The target is a rhodanese from Bacteriovoracales: MHKVSSKEIAKDLAQGKIILIDVREKDEIQAGMIKDAHWFALSKFKANPSWKEEFKKLTKGKEILLYCRSGARSGRVKEILEKEGISAKNIGGYMHLKDQLPTTK

The starting nanobody, numbered sequentially along its chain, is: EVQLVESGGGLVQAGGSLRLSCAASGSNFSGHSMRWYRQAPGKQRELVASILASGVIYYVDSVKGRFTISRDNAENTLYLQMNSLKPEDTAVYYCWDSDPYGLGLEYWGQGTQVTVSS

Co-folded model of the target and the binder:
Amino acid sequence: MHKVSSKEIAKDLAQGKIILIDVREKDEIQAGMIKDAHWFALSKFKANPSWKEEFKKLTKGKEILLYCRSGARSGRVKEILEKEGISAKNIGGYMHLKDQLPTTK
Amino acid sequence: EVQLVESGGGLVQAGGSLRLSCAASGSNFSGHSMRWYRQAPGKQRELVASILASGVIYYVDSVKGRFTISRDNAENTLYLQMNSLKPEDTAVYYCWDSDPYGLGLEYWGQGTQVTVSS
């Protein structure tokens, strides 16, 4: 699991260098998510083959950082992306990140 | 579904000031990351300034101390105050908005021309 500085994440987000992606499901993100993250649920990668076009648009030119509740789902998303030639980093779980980064709730 | 409309551009002498506005309609952008970009003739579009939903602000080095990004969430409006303008600031300035729930949608305004004469 890739460790990151909260100051570096904020700087890189503001510079447009990274995109932070929450791969949890709808009811989880409604209870709160990291501010400035984008929601792209794990289920989206399974249900609709057009996810590649949407995801590539969203992430074009940016380093991709993934998180979920604990890190397990974001690890699976990382594997899906690697099979498609897309590099991404798993930065773990919301439970830890919410203590370091601003949240919506 | 978000529409962004820039205004406030124009012709100004070097050393002068302009204030750009970007009015958003179609959704509330208070939880969004927003940015100003610019594109000079024959150049690639470049980031100028960002304001995150968290309140973190970034400026490209060439505009630090001269430009100020701000927003009014009640009015759904993003601003760029540009002071001490230089001819190299001449460009079309674009407002950018990213909807964190819109499944990868980024929204761009039509652009407003800023021309700085020497």

Every structure and effect on binding described here is a computed prediction, and none has been measured.

The first variant is P100→K/L103→D, both in the binder's CDR3. P100 makes a backbone-to-backbone hydrogen bond with the target's strand residue W39, and L103 rests against target K44. The pair is predicted to be severely damaging, and the starting sequence remains the working design. The binder can no longer be placed reliably on the target. Losing the rigid proline may loosen the loop where it meets the strand, though the added charges could also matter.

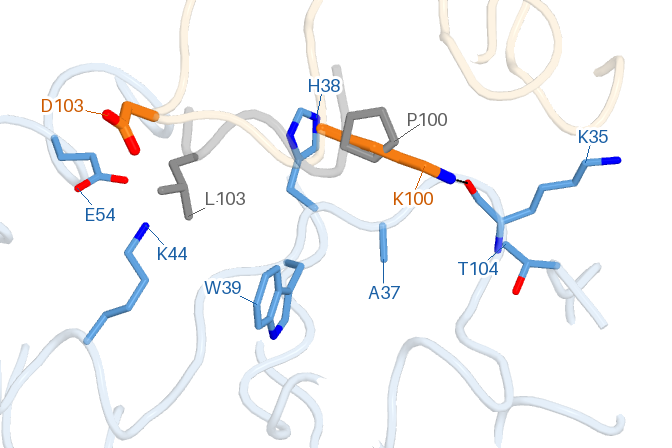
P100→K/L103→D near target H38, W39 and K44, with old side chains in gray, new ones in orange and target residues in blue. In every panel, a dashed line is a polar contact in that particular model; the description keeps to bonds found in a majority of the models.

L52→R/S54→G alters CDR2, where L52 lies against target L13, A14 and D36, while S54 hydrogen-bonds to target D36 through both backbone and side chain and touches target P102. The prediction is that this is highly damaging, so neither change is kept. No dependable binding position emerges. Arginine probably suits the largely nonpolar patch poorly, and glycine removes a side chain while making the loop more flexible.

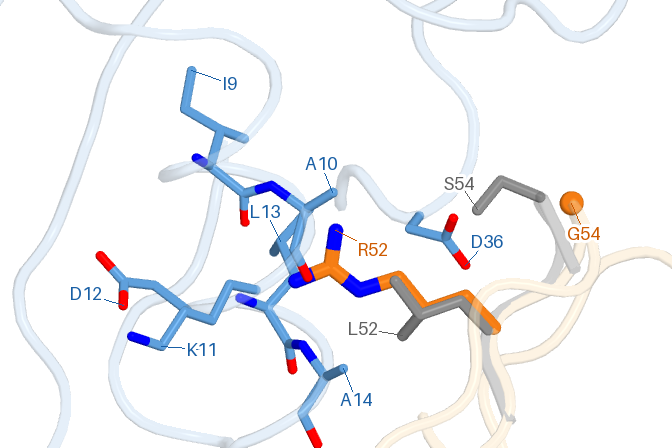
L52→R/S54→G laid onto the earlier design's pose, near target L13, A14 and D36.

G31→L adds a side chain in CDR1, where the glycine has no consistent contact with the target. It is predicted to be strongly advantageous and enters the working design. The leucine reaches T104, near the target's C-terminus. It probably extends the interface by covering the threonine's nonpolar surface, which glycine has no means of doing.

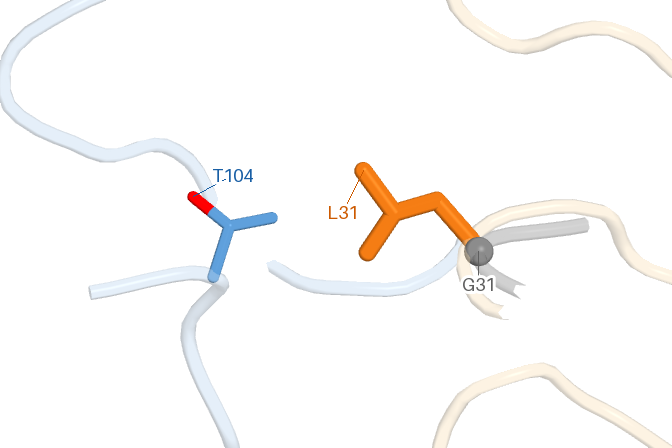
G31→L beside target T104.

D99→R reverses the charge of a CDR3 residue that only grazes target H38. This change is predicted to be damaging and is dropped. R99 does form a hydrogen bond to target H38, but through its backbone, so the new charge has no evident partner. The contacts do not explain the decline.

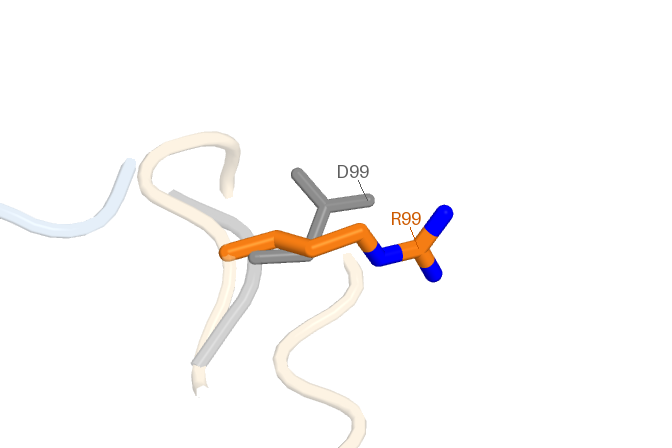
D99→R, with no target residue close enough to be drawn.

In L31→V/E106→G, the residues replaced are the CDR1 leucine on target T104 and a CDR3 glutamate that forms a salt bridge with target K62. Together the changes are predicted to be severely damaging, and the working design stands. Neither new residue holds a contact, and binder S98 loses its hydrogen bond to target H38. Binder S54, G104 and L105 gain contacts with target K35, H38 and K57, respectively, which suggests a shifted fit. Valine seems too short to reach the threonine, but its share of the damage is unknown.

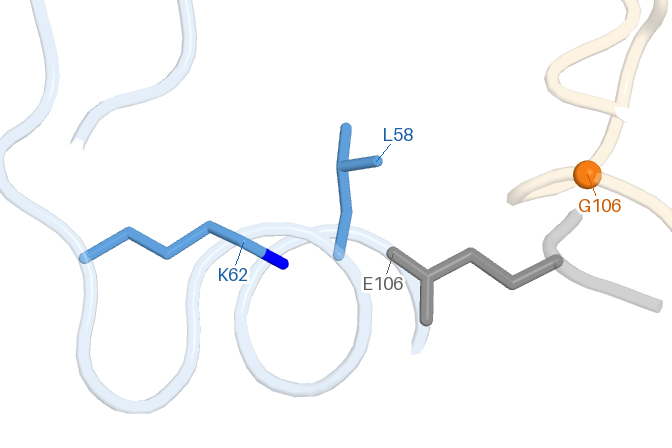
E106→G near target L58 and K62.

L31→I/R35→F swaps the leucine on target T104 for its isomer and replaces a CDR1 arginine that just brushes target L13 and G16. The result is predicted to be very damaging, and both changes are discarded. The modelled complex becomes too uncertain to read contacts from. Isoleucine branches closer to the backbone and may fit differently, or the arginine may matter more than its light contact suggests.

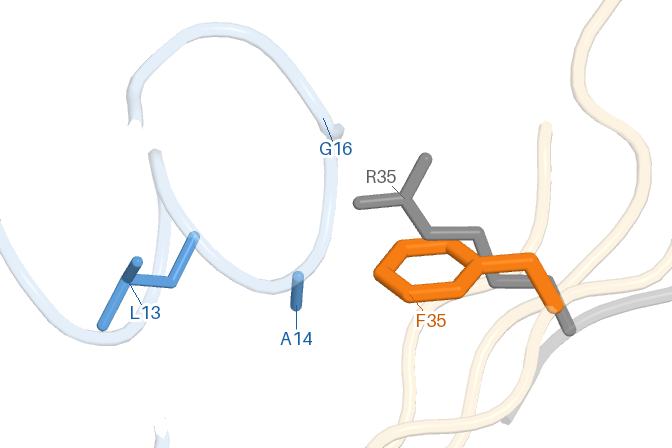
R35→F near target L13, A14 and G16.

L31→V/A53→Y combines a shorter residue opposite target T104 with a change at CDR2's A53, whose backbone hydrogen-bonds to target D36. This variant is predicted to be highly damaging and is set aside. V31 again loses touch with the target. Y53 keeps the backbone bond and lies against target K35 and T104, and binder S54 also meets that lysine. A ring on the threonine apparently cannot substitute for L31, though the tyrosine may carry a cost of its own.

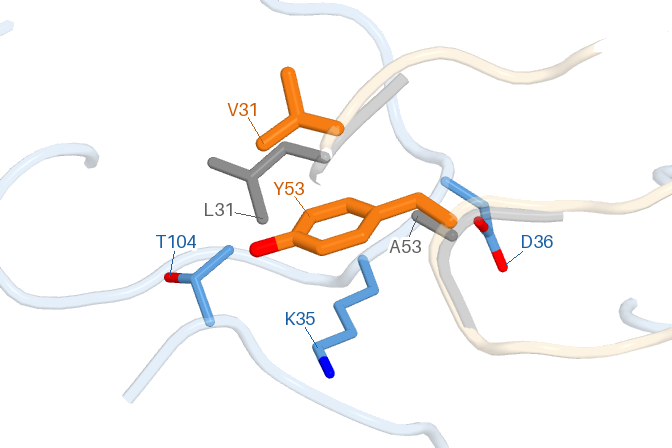
A53→Y/L31→V near target K35, D36 and T104.

L103→A trims the CDR3 leucine that leans on target K44. The change is predicted to be tolerated, with no real gain or loss, so the working design keeps leucine. The alanine makes no lasting contact, while binder V56 settles against target A10. The contact with the lysine therefore seems dispensable, perhaps because a flexible, charged side chain offers leucine little to hold.

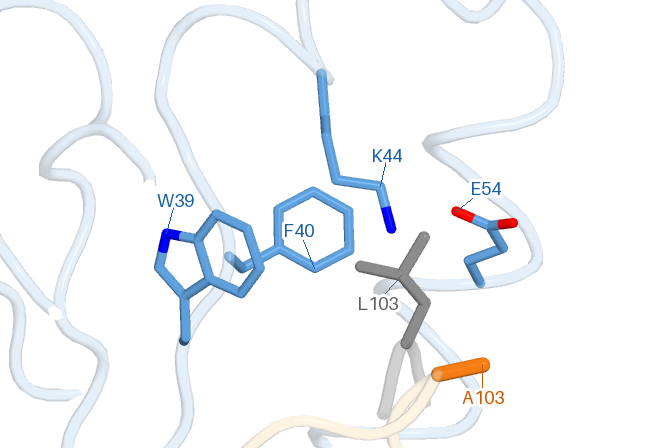
L103→A near target F40, K44 and E54.

Y58→W/G104→I enlarges the binder's Y58, a CDR2 residue covering target A14 and Q15, and G104, a CDR3 residue in faint contact with target L58. Predicted to be tolerated but no better, the pair is not adopted. W58 covers the same two residues, I104 finds no stable partner, and binder L105 picks up target H38. The end of the target's helix seems to accept a larger ring without offering it anything more.

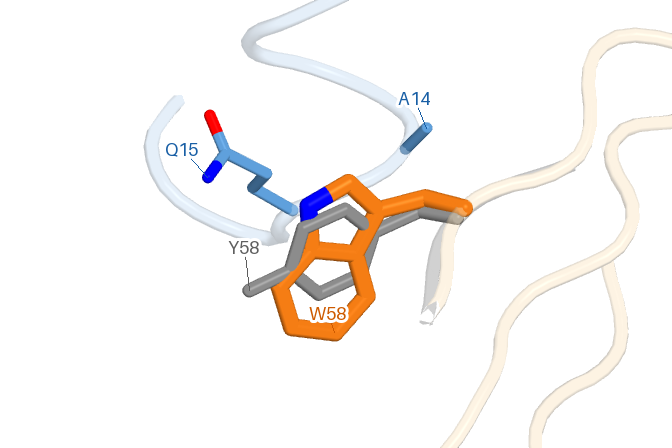
Y58→W against target A14 and Q15.

L52→K changes only the CDR2 leucine seated on target L13, A14 and D36. It is predicted to be severely damaging, and leucine stays. As with the variant carrying arginine here, no trustworthy complex forms. The nearby target aspartate might seem to invite a positive charge, but the position probably needs a nonpolar side chain to cover the helix surface, and burying a charge there would be costly.

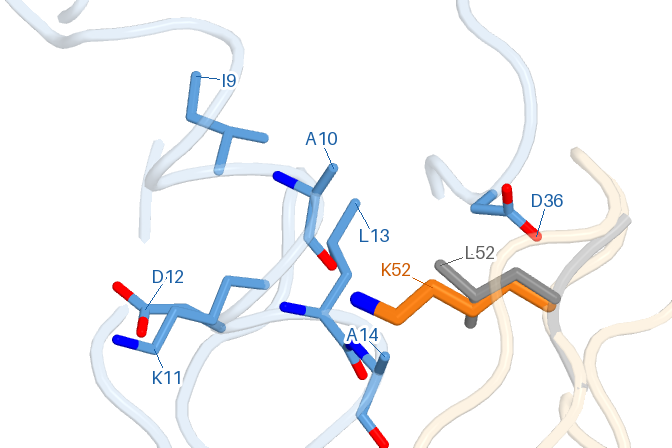
L52→K laid onto the earlier design's pose, near target A10, L13, A14 and D36.

S50→T/L103→P involves a CDR2 serine that touches target A14 and hydrogen-bonds to its backbone, along with the CDR3 leucine on target K44. The combination is predicted to be advantageous, and both changes join the working design. T50 preserves the serine's interactions, while P103 has no regular contact with the target. Threonine's extra methyl group may improve the fit, or proline may steady the loop; the two effects cannot be separated.

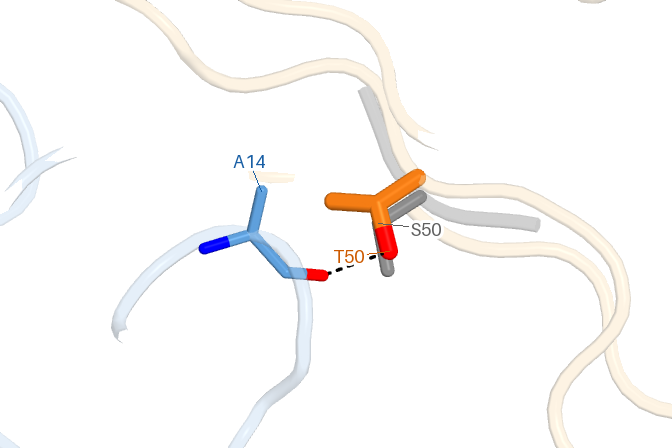
S50→T beside target A14.

Y58→R/L105→Y replaces the CDR2 ring over target A14 and Q15 and the CDR3 leucine that contacts target L58. This pair is predicted to be very damaging and goes no further. The binder's placement becomes unreliable. One plausible cause is the loss of an aromatic face against the helix, since the variant with tryptophan at binder position 58 holds up, but the tyrosine at 105 cannot be excluded.

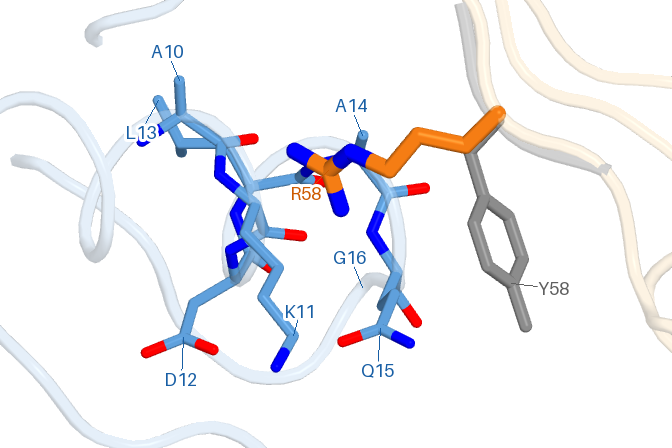
Y58→R laid onto the earlier design's pose, near target A14, Q15 and G16.

S33→N lengthens a CDR1 residue that sits just within reach of target D36. The change is predicted to be highly damaging, so serine is retained. N33 presses against target D36 and hydrogen-bonds to its backbone, and binder R35 gains a bond to the backbone of target L13, while binder S54 loses target P102. These contacts hardly account for so large a drop. The bigger side chain may crowd a spot that CDR2 already occupies.

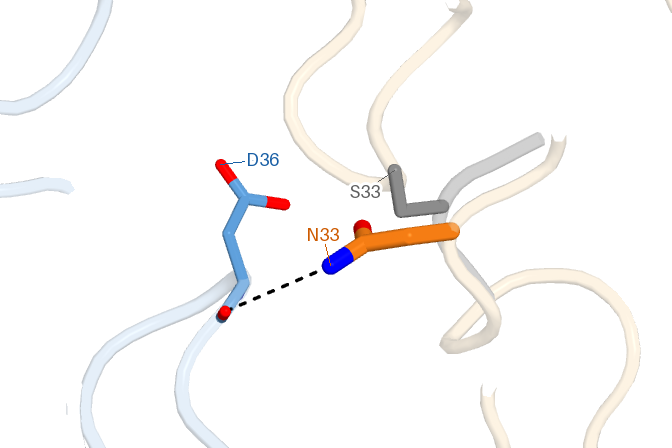
S33→N beside target D36.

S54→I/L105→W changes the CDR2 serine that hydrogen-bonds to target D36 and the CDR3 leucine on target L58. The variant is predicted to be advantageous and becomes the working design. I54 keeps the backbone bond to the aspartate and fits against target K35 and P102. W105 spreads across target H38, F40, E54 and L58, and binder L52 and V56 both gain target A10. The serine's side-chain bond and the salt bridge from binder E106 to target K62 disappear. Broader nonpolar contact probably outweighs those losses, although neither change can be credited alone.

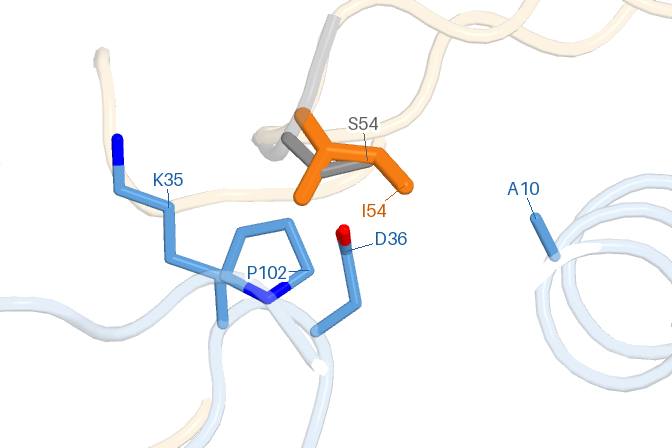
S54→I near target K35, D36 and P102.

Y58→H puts a smaller, more polar ring in place of the CDR2 tyrosine over target A14 and Q15. It is predicted to be tolerated, with essentially no effect, and the working design keeps tyrosine. H58 touches the same two residues. With tyrosine, tryptophan and histidine performing similarly, a flat ring appears to matter more here than its exact size.

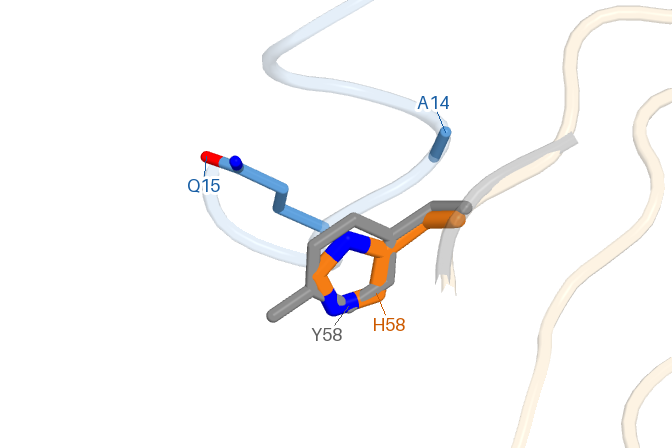
Y58→H against target A14 and Q15.

R35→Y revisits the CDR1 arginine at the fringe of target L13 and G16, this time alone. The prediction is that it is severely damaging, and the arginine remains. No credible binding arrangement results, echoing the variant with phenylalanine here. The arginine's sparse contacts do not explain this sensitivity. A rigid ring may not fit the space, or the arginine may support the binder's neighbouring loops.

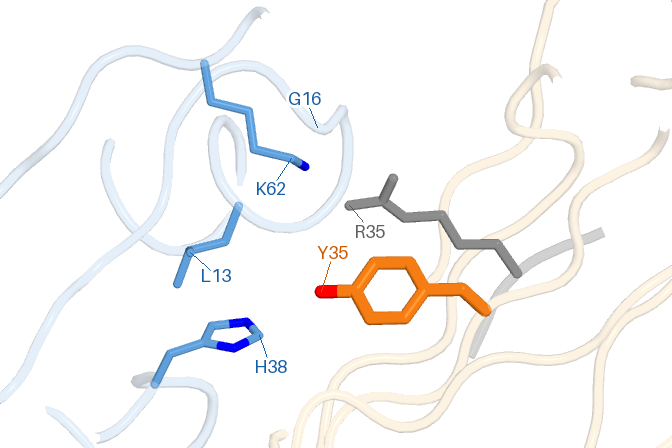
R35→Y near target L13, G16, H38 and K62.

L31→Q/S98→Y makes the CDR1 residue on target T104 polar and enlarges a CDR3 serine that hydrogen-bonds to target H38. The two together are predicted to be highly damaging and are not carried forward. Q31 only skims the threonine. Y98 lies against target H38 and bonds to the backbone of target W39, but binder W105 loses the histidine and binder V56 loses target A10. Binder R35 also comes close to the like-charged target K62. The tyrosine may displace the tryptophan, compounding a weaker contact at 31.

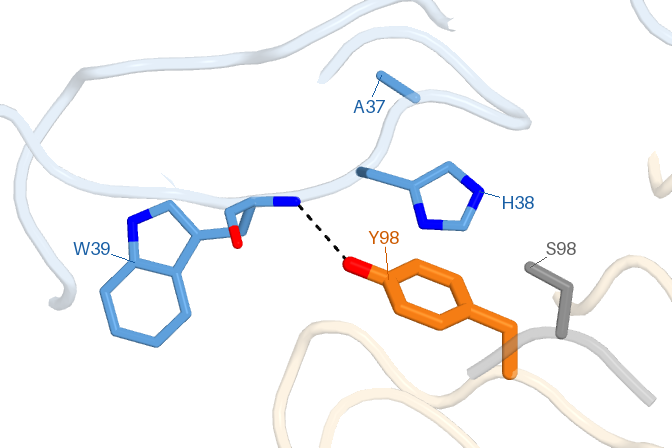
S98→Y near target A37, H38 and W39.

P103→L/W105→E replaces a CDR3 proline in marginal contact with target E54 and the tryptophan spanning target H38, F40, E54 and L58. The outcome is predicted to be very damaging, leaving the working design unchanged. E105 keeps none of those contacts, and L103 only grazes target K44 and E54. Binder E106 recovers its salt bridge and binder Y101 touches target M33, without making up the loss. Since leucine at 103 serves in earlier working designs, the likelier culprit is glutamate, which faces a largely nonpolar patch with an acidic neighbour.

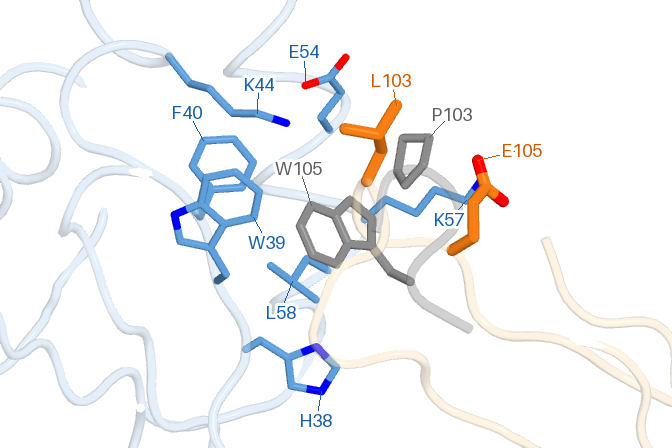
W105→E/P103→L near target H38, F40, E54 and L58.

P100→N replaces the CDR3 proline whose backbone pairs with target W39. It is predicted to be severely damaging and is rejected. N100 retains that pairing, touches target A37 and H38, and bonds to the backbone of target A37, while binder Y101 reaches target M33. However, binder W105 loses target H38, and binder R35 approaches the like-charged target K62. Proline probably holds the loop in a shape that serves its neighbours, which would also fit the result for the variant with lysine here.

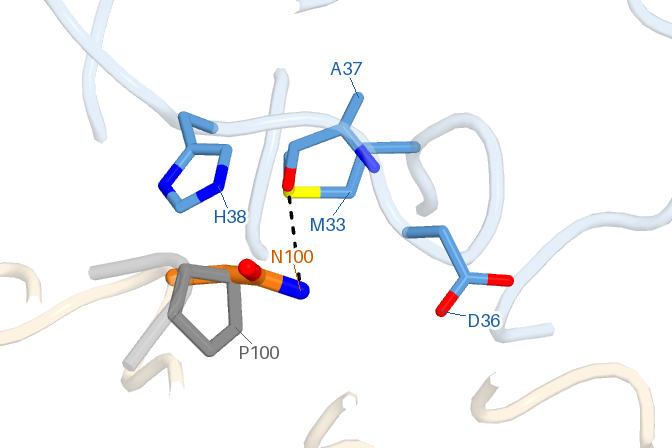
P100→N near target M33, A37 and H38.

The best design overall carries G31→L/S50→T/S54→I/L103→P/L105→W. It is predicted to be much better than the starting nanobody, and its interface is modelled with confidence.

Its sequence is: EVQLVESGGGLVQAGGSLRLSCAASGSNFSLHSMRWYRQAPGKQRELVATILAIGVIYYVDSVKGRFTISRDNAENTLYLQMNSLKPEDTAVYYCWDSDPYGPGWEYWGQGTQVTVSS

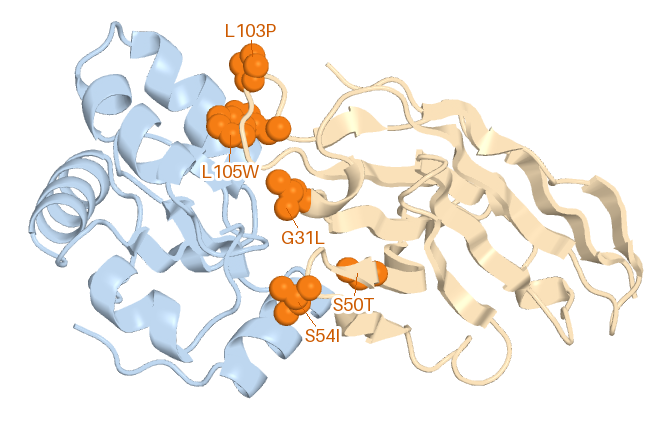
The final complex, with the target in pale blue, the binder in pale orange and side chains that differ from the start as orange spheres.

The predictions favor a binder that joins nonpolar contacts with hydrogen bonds involving the backbone. On the target's A10–Q15 helix, they favor leucine at binder position 52, a small hydroxyl residue at 50 and a ring at 58, supported by binder L47 and V56. The binder's backbone at 53 and 54 holds target D36, with isoleucine at 54 covering target K35 and P102. Leucine at binder 31, against target T104, gives the clearest single gain, and every variant replacing it fares much worse, though always alongside another change.

Along the target's H38–F40 strand, the favored binder residues are a small hydrogen-bonding serine at 98, proline at 100 and a large aromatic at 105, with Y101 resting on target I29. Binder position 103 is comparatively forgiving, and the salt bridge to target K62 appears expendable. The predictions argue against positive charge at binder 52 or 99, an acid at 105, rings in place of R35 and enlarging S33. They also disfavor adding hydrogen bonds at the expense of established nonpolar contacts.